Scientist: The target is the iron-sulfur cluster insertion protein ErpA from Alphaproteobacteria: MTDTNSSAPLTLSAAAAKRINAIVKAENKPELMVRLEVLGGGCSGYQYRFGFEAAFSAHEDVIIERDGARLVVDKTSLELLQGSEIDYAESLMEAGFKVNNPHATASCGCGSSFSV

The starting nanobody, numbered sequentially rather than by an antibody scheme, is: QVQLVESGGGLVQAGDSLRLSCAASGRTLGLIAMAWFRQAPGKEREFVAAIILYSGSTYYADSVRGRFTISKDNAKNTVNLRMNSLKSEDTAIYYCAATKWLYAGGTPTEEGFDYWGQGTQVTVSS

Co-folded model of the target and the binder:
């Protein structure tokens, strides 16, 4: 099995890894991982959603690991995330996970901001 | 799978305060946000307030900002809605909602919530 052209790097920032580890510790469930999914159909192109899961499919999922934190992404979503970094932002206006996707060029004309 | 039970509804006078509570039970692993929605007679269900469980970040509809406060207690998966300065237009069935998914951006909408309680009636008389 070769997978070199369908498994382009997706990275997890140190800040995001630290936050994932903090959440897993607060839940006292070391098996928890963060799942990222890419959804279509939004005004700004793709939508992203984050959830917590304890299970994954070795066949359908890829695990991105940093500092013990695990991010789970299905292979279809991963294709849309090539070259992306998953970060965690804290500012005066918002805190949350964010996706820095170099291939995301669309923005919604409604002027919405995104925060999770 | 996840059960949500609201409590604290009732009949009050305009200007009064009321506290609603919502407890989540069952397969609660991975719950990430809880919220209150309300539905007045003949109206669409509308967002009231939400809280992100792991951070405590809160969100409010403009109609209730400054009057209502959503909070989580020290126990996980339980949230409260303190409603101050109640008005007759706050009369509605209040629903607790929860989700295991967070979506990027925007005000939470009912489509983003997977689990719903049966609702508790709040009636504000003049």
């Amino acid at each position: 099995m070769t997978d070199t052209n369908s498994s382009a790097p997706l990275t997890l920032s140190a800040a995001a890894a630290k936050r994932i580890n903090a959440i897993v510790k607060a839940e006292n469930k070391p098996e928890l991982m963060v799942r990222l999914e890419v959804l279509g159909g939004g005004c700004s192109g793709y939508q992203y959603r984050f959830g917590f899961e304890a299970a994954f499919s070795a066949h359908e999922d890829v695990i991105i690991e940093r500092d013990g934190a695990r991010l789970v992404v299905d292979k279809t979503s991963l294709e849309l995330l090539q070259g992306s970094e998953i970060d965690y932002a804290e500012s005066l206006m918002e805190a949350g996970f964010k996706v820095n996707n170099p291939h995301a060029t669309a923005s919604c004309g409604c002027g919405s901001s995104f925060s999770v | 799978q996840v059960q949500l039970v609201e409590s604290g509804g009732g009949l009050v006078q305009a200007g009064d305060s009321l506290r609603l509570s919502c407890a989540a039970s069952g397969r609660t692993l991975g719950l990430i946000a809880m919220a209150w929605f309300r539905q007045a007679p003949g109206k669409e269900r509308e967002f009231v307030a939400a809280i992100i469980l792991y951070s405590g970040s809160t969100y409010y509809a403009d109609s209730v900002r400054g009057r209502f406060t959503i909070s989580k207690d020290n126990a996980k998966n339980t949230v409260n809605l303190r409603m101050n300065s109640l008005k007759s237009e706050d009369t509605a069935i209040y629903y607790c909602a929860a989700t295991k998914w967070l979506y990027a951006g925007g005000t939470p909408t009912e489509e983003g919530f997977d689990y719903w309680g049966q609702g508790t009636q709040v009636t504000v008389s003049s």

How does it sit?

Colleague: Every structure and outcome here is a computed prediction, not an assay measurement. CDR3 lies along a target strand, with Leu102 and Ala104 making backbone hydrogen bonds to target Phe50 and Tyr48. Binder Trp101 covers target Arg35, Glu37 and Arg49 through Gly51, while binder Tyr103 meets target Leu39 and hydrogen-bonds to Arg49. In CDR1, Leu29 touches target Lys29 and Leu32, and Ile32 touches target Phe52. CDR2's Tyr54 rests against target Arg19, Ile23 and Phe52.

Scientist: What is the expected effect of Ile32Asp/Ala104Leu on binding?

Colleague: It is expected to diminish sharply, leaving no reliable pose. Aspartate puts a charge where isoleucine met target Phe52, which may be costly, but the two edits can't be separated.

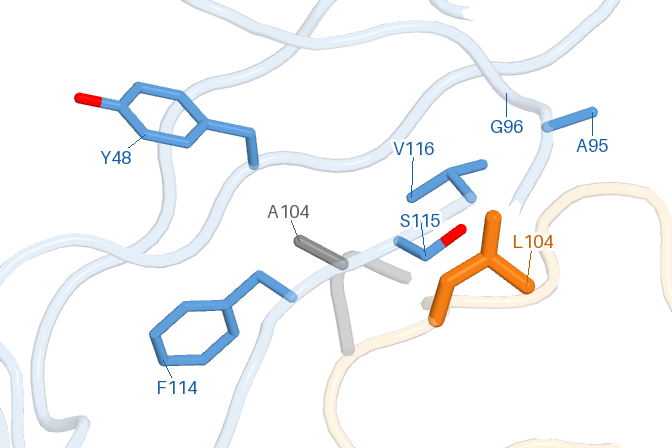
Ala104Leu laid onto the earlier pose near target Tyr48 and Phe114, with old side chains gray, new ones orange and target residues blue. Dashes in these pictures mark polar contacts in a single prediction; some don't hold up in repeat predictions, and the text doesn't count them.

Scientist: Is Lys100Thr/Trp101Tyr/Tyr103Trp/Gly105His a neutral change?

Colleague: No, it is predicted to be very detrimental, with no dependable placement. Binder positions 100 and 105 only graze the target, so I suspect the swapped aromatics, which both lay against target Arg49.

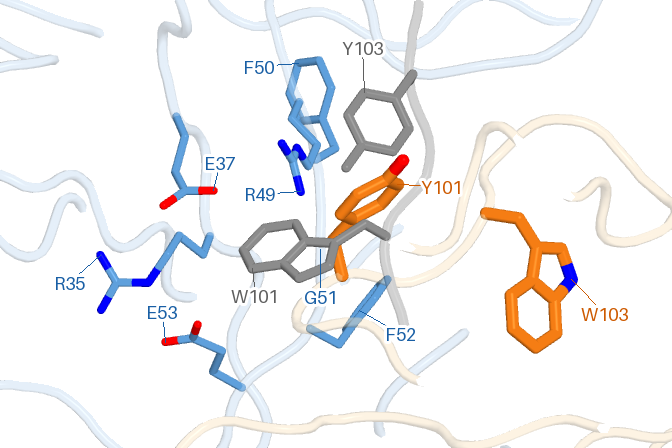
Trp101Tyr and Tyr103Trp with target Glu37, Arg49 and Phe50.

Scientist: Up, down or flat for Tyr54Val/Trp101Glu/Leu102Trp/Tyr103Met?

Colleague: Far down in the prediction, and the pose is uncertain. Three contacting aromatics disappear together, and the new glutamate could be repelled by target Glu37.

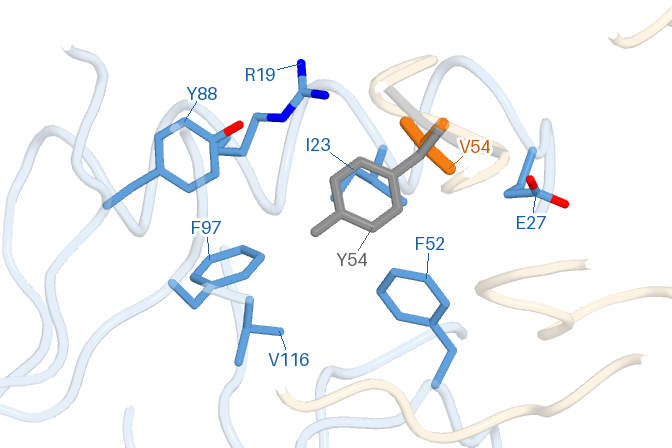
Tyr54Val laid onto the earlier pose near target Arg19, Ile23 and Phe52.

Scientist: Should Leu29Phe/Gly106Pro be avoided?

Colleague: Not necessarily; it is predicted to be about neutral. Phenylalanine keeps leucine's partners, target Lys29 and Leu32. The pose shifts, proline brushes target Glu94 instead of Ser113, and binder Tyr59 gains a hydrogen bond to target Ala95's backbone. The starting design stays.

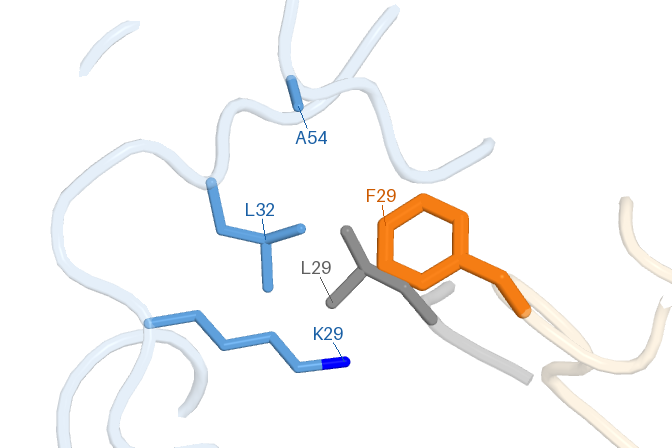
Leu29Phe with target Lys29, Leu32 and Ala54.

Scientist: What should I expect from Leu29Phe/Ser55Asp/Trp101Leu/Gly105Asp?

Colleague: Much weaker predicted binding, without a trustworthy pose. Phe29 was just tolerated, which points toward the added acids or toward leucine covering less of the target strand than tryptophan.

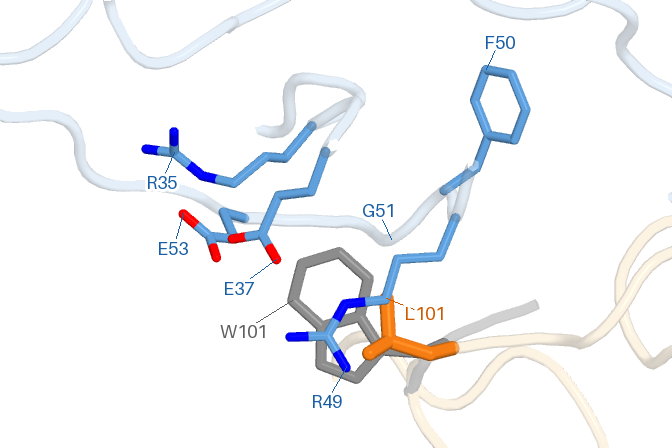
Trp101Leu laid onto the earlier pose near target Arg35, Glu37 and Arg49.

Scientist: Does Ile32Tyr/Tyr54Phe/Trp101Glu/Gly105Tyr leave binding unchanged?

Colleague: No, the modelled loss is large and no placement is convincing. Glutamate again replaces the broad ring over target Glu37 and Arg49, which could mask whatever the other edits do.

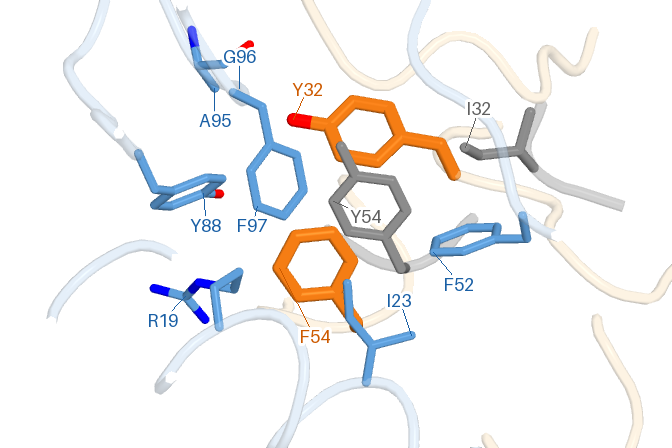
Tyr54Phe and Ile32Tyr with target Arg19, Ile23 and Phe52.

Scientist: Which way does Leu29Ile/Tyr54Met/Trp101Phe move binding?

Colleague: Steeply down, as computed, with no settled pose. These edits look mild, but the binder loses its ring beside target Ile23 and Phe52 while the ring over target Arg49 shrinks. Either could matter.

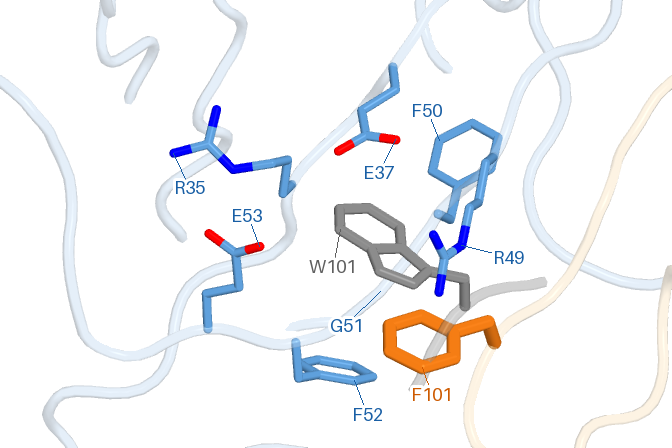
Trp101Phe with target Glu37, Arg49 and Gly51.

Scientist: Should I steer clear of Tyr54Glu/Ala104Trp?

Colleague: Yes, predicted binding collapses and the pose is unresolved. Glutamate probably suits greasy target Ile23 and Phe52 poorly, and tryptophan may crowd the backbone pairing with target Tyr48.

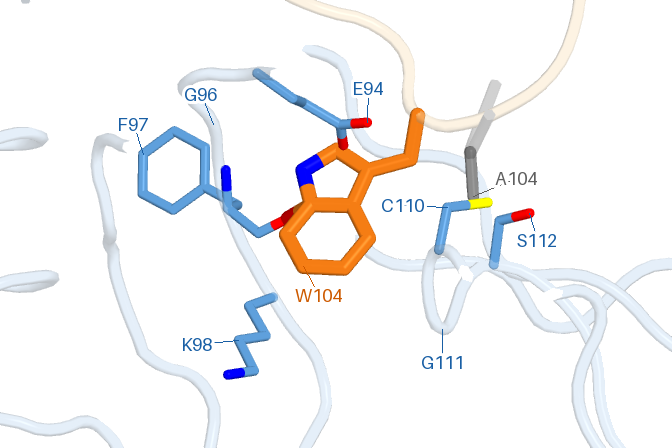
Ala104Trp with target Glu94, Phe97 and Cys110.

Scientist: Briefly, what does Ser55Ile/Leu102Phe/Tyr103Arg do?

Colleague: It is expected to weaken binding greatly, with no credible pose. Arginine puts a positive charge where tyrosine hydrogen-bonded to target Arg49, and phenylalanine may fit poorly beside target Val116.

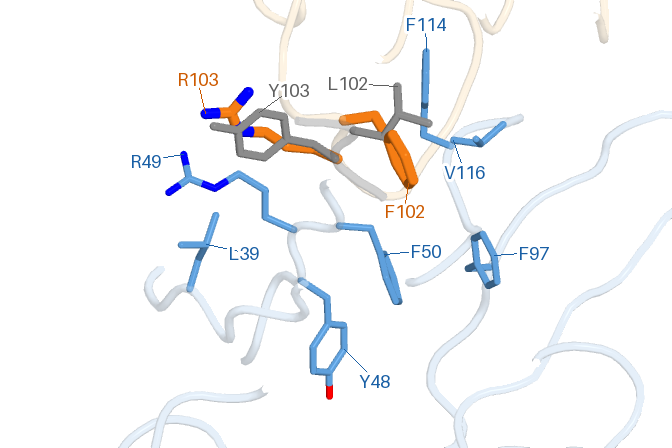
Leu102Phe and Tyr103Arg with target Leu39, Arg49 and Val116.

Scientist: Is Lys100Asp/Trp101Phe/Leu102Val/Ala104Ser neutral?

Colleague: No, it is strongly detrimental in the prediction, and docking is uncertain. Smaller side chains at binder positions 101 and 102 may leave gaps against target Phe50 and Val116, though neither is tested alone.

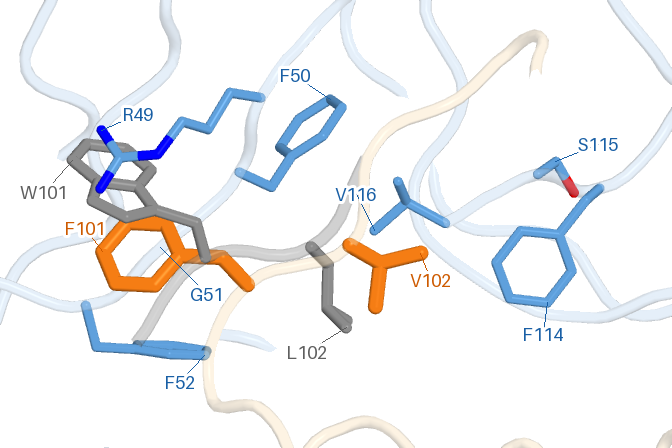
Trp101Phe and Leu102Val with target Arg49, Phe50 and Val116.

Scientist: Up, down or flat with Trp101Tyr/Tyr103Arg?

Colleague: Predicted far down, again without a firm pose. Only the two binder residues lying against target Arg49 change, so at least one appears important.

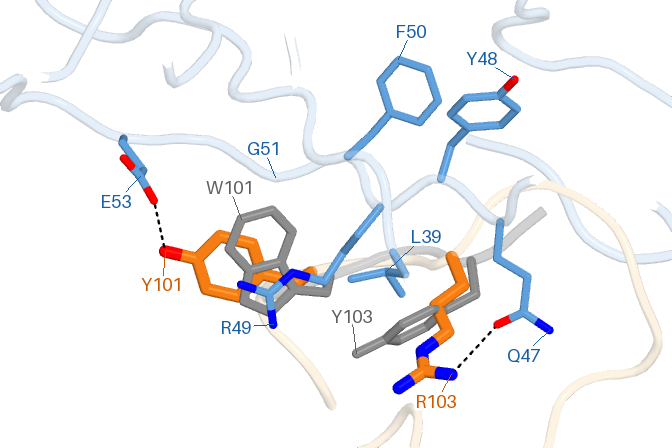
Tyr103Arg and Trp101Tyr with target Leu39, Arg49 and Phe50.

Scientist: Should Leu29Phe/Gly106Val be avoided?

Colleague: No, it boosts predicted binding and becomes the best design so far. Phe29 keeps target Lys29 and Leu32 and adds Glu53 and Ala54. Val106 brushes target Gln47 and Ser115, where glycine grazed Ser113. The neutral round with Phe29 differed only in having proline at 106, so valine makes the difference between them, perhaps by preserving the pose.

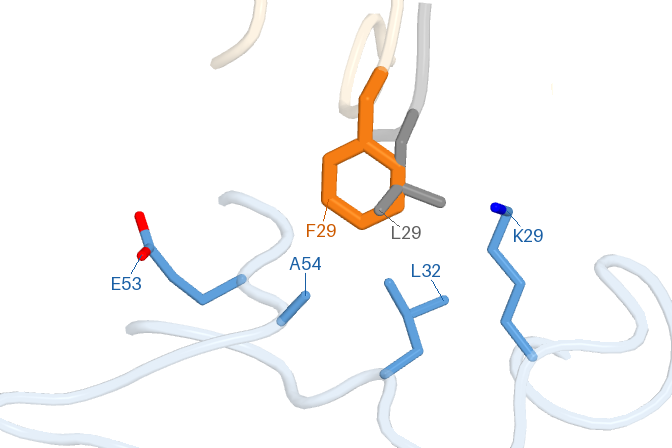
Leu29Phe with target Lys29, Leu32, Glu53 and Ala54.

Scientist: What is the expected effect of adding Tyr54Phe/Ala104Ile/Thr107Pro/Pro108Ile?

Colleague: It is expected to enhance binding, and all four carry forward. Phe54 keeps target Ile23 and Phe52, trading Arg19 for Glu27 and Val116. Ile104 retains the backbone bond to target Tyr48 and leans on Phe50.

Binder positions 107 and 108 had no steady contacts. Now Pro107 meets target Cys110, and Ile108 pairs backbones with target Ser112 and lies along Ser113 and Phe114. Binder Ala50, Ile52 and Tyr59 also gather around that phenylalanine, although Phe29 loses target Glu53. Gripping the target's tail plausibly helps, but no single edit can take credit.

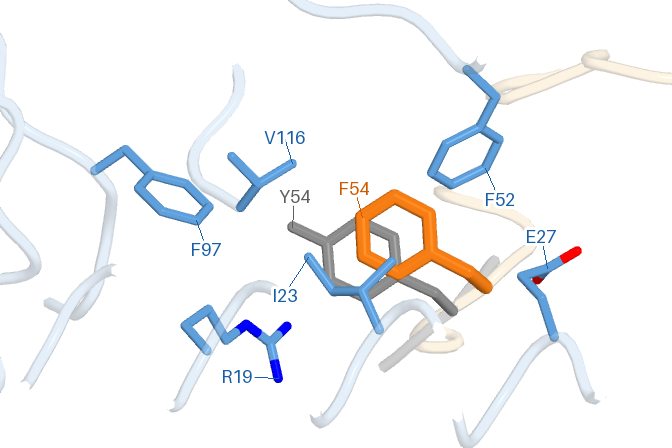
Tyr54Phe with target Ile23, Glu27, Phe52 and Val116.

Scientist: Is Ser55Trp/Tyr59Leu/Val106Ala neutral against that design?

Colleague: No, it is predicted to be detrimental. Tryptophan settles against target Arg19 and Ile23, where serine only grazed Arg19. But Leu59 loses tyrosine's contact with target Phe114 and its hydrogen bond to the Ser115 backbone, and Ala106 loses target Gln47. The pose shifts, restoring Phe29's contact with target Glu53 but pulling binder Ala50, Ile52 and Phe54 off the tail. Those losses seem to outweigh the gains.

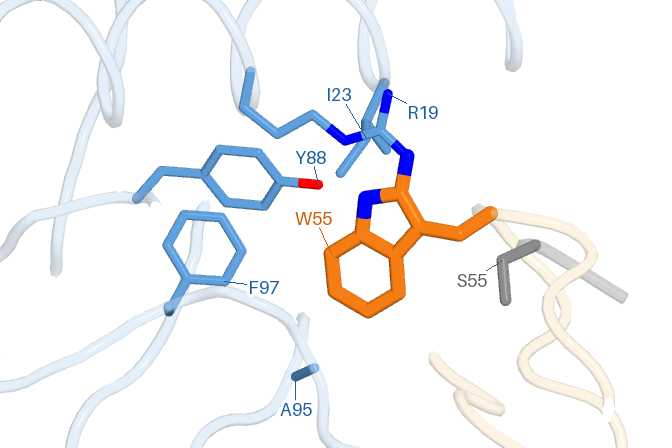
Ser55Trp with target Arg19, Ile23 and Tyr88.

Scientist: Which direction for Ser55Asn/Tyr103Lys/Phe113Asn?

Colleague: Far down, by prediction, with no reliable pose. Lysine may repel target Arg49 where tyrosine hydrogen-bonded to it, and the binder's Phe113 ring no longer exists to cover target Phe114.

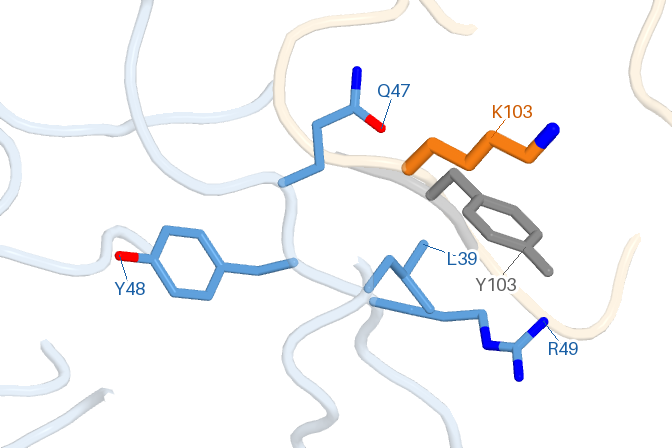
Tyr103Lys with target Leu39, Gln47 and Arg49.

Scientist: Is Ala33Thr/Ile52Val/Gly112Leu something to avoid?

Colleague: No, predicted binding rises, making this the best design so far. The edited residues' contacts don't explain it: binder positions 33 and 52 let go of target Phe114, and Leu112 has no steady partner.

The effect may be indirect. Binder Phe54 gains target Phe97 and a backbone hydrogen bond to target Arg19, while binder Gly105 gains one to target Gln47. Meanwhile, binder Phe29, Ala50 and Phe54 lose target Ala54, Phe114 and Val116, respectively.

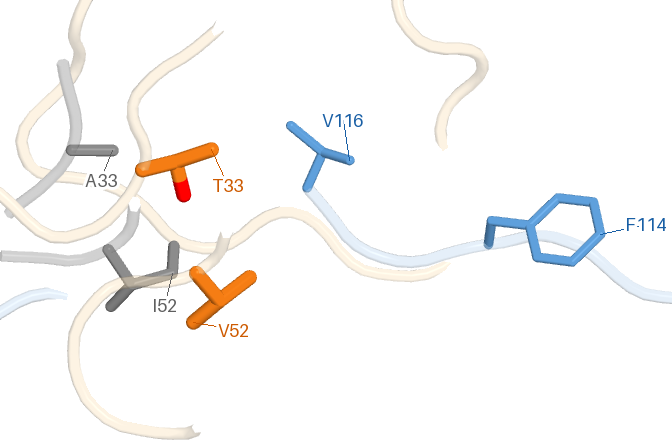
Ala33Thr and Ile52Val with target Phe114 and Val116.

Scientist: And the expected effect of Phe54Ile/Leu102Met/Leu112Asp?

Colleague: Binding is expected to diminish greatly. Ile54 touches target Ile23 and Glu27 but loses Phe52, Phe97 and the bond to Arg19. Met102 keeps its backbone bond to target Phe50, but its side chain moves from Val116 to Phe50 and Phe114. Asp112 has no steady contact, and binder Gly105 loses its bond to target Gln47. I suspect the missing ring at 54, though it isn't isolated.

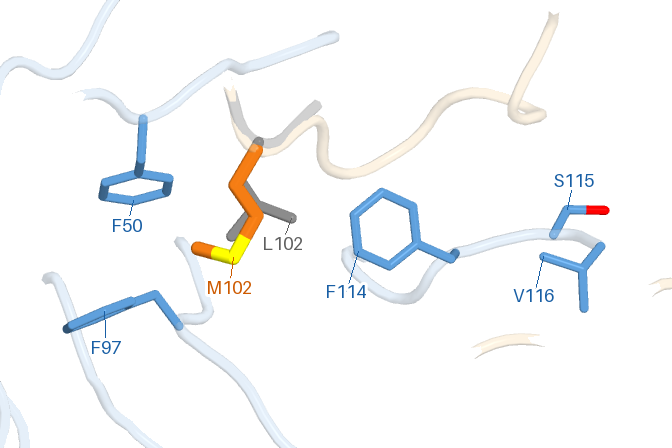
Leu102Met with target Phe50, Phe114 and Val116.

Scientist: Which design comes out best overall?

Colleague: The one carrying Leu29Phe/Ala33Thr/Ile52Val/Tyr54Phe/Ala104Ile/Gly106Val/Thr107Pro/Pro108Ile/Gly112Leu. It is predicted to bind far better than the start, with moderate confidence in its interface: QVQLVESGGGLVQAGDSLRLSCAASGRTFGLITMAWFRQAPGKEREFVAAIVLFSGSTYYADSVRGRFTISKDNAKNTVNLRMNSLKSEDTAIYYCAATKWLYIGVPITEELFDYWGQGTQVTVSS

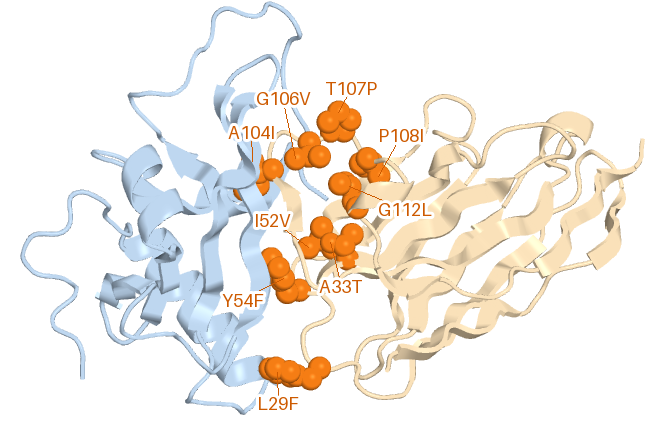
The whole final complex, with the target pale blue, the binder pale orange and side chains that differ from the start as orange spheres.

Scientist: So what does this target want from a binder?

Colleague: The predictions favor a CDR3 that pairs backbones with target Tyr48 and Phe50 through hydrophobic Leu102 and Ile104. Alongside, they favor Trp101's broad ring over target Glu37 and Arg49 through Gly51, and Tyr103's hydrogen-bonding ring at target Arg49. Binder Gly105 and Val106 complete that stretch at target Gln47.

Around this core, they favor Phe54 against target Ile23, Phe52 and Phe97, and Tyr59 holding target Phe114 and Ser115. Nonpolar Phe29 and Ile32 cover target Leu32 and Phe52, respectively.

They disfavor replacing binder residues 101 to 103, removing the ring at 54 or 59, and adding charge at 32, 54, 101 or 103. Those edits always came with others, so each warning is an inference.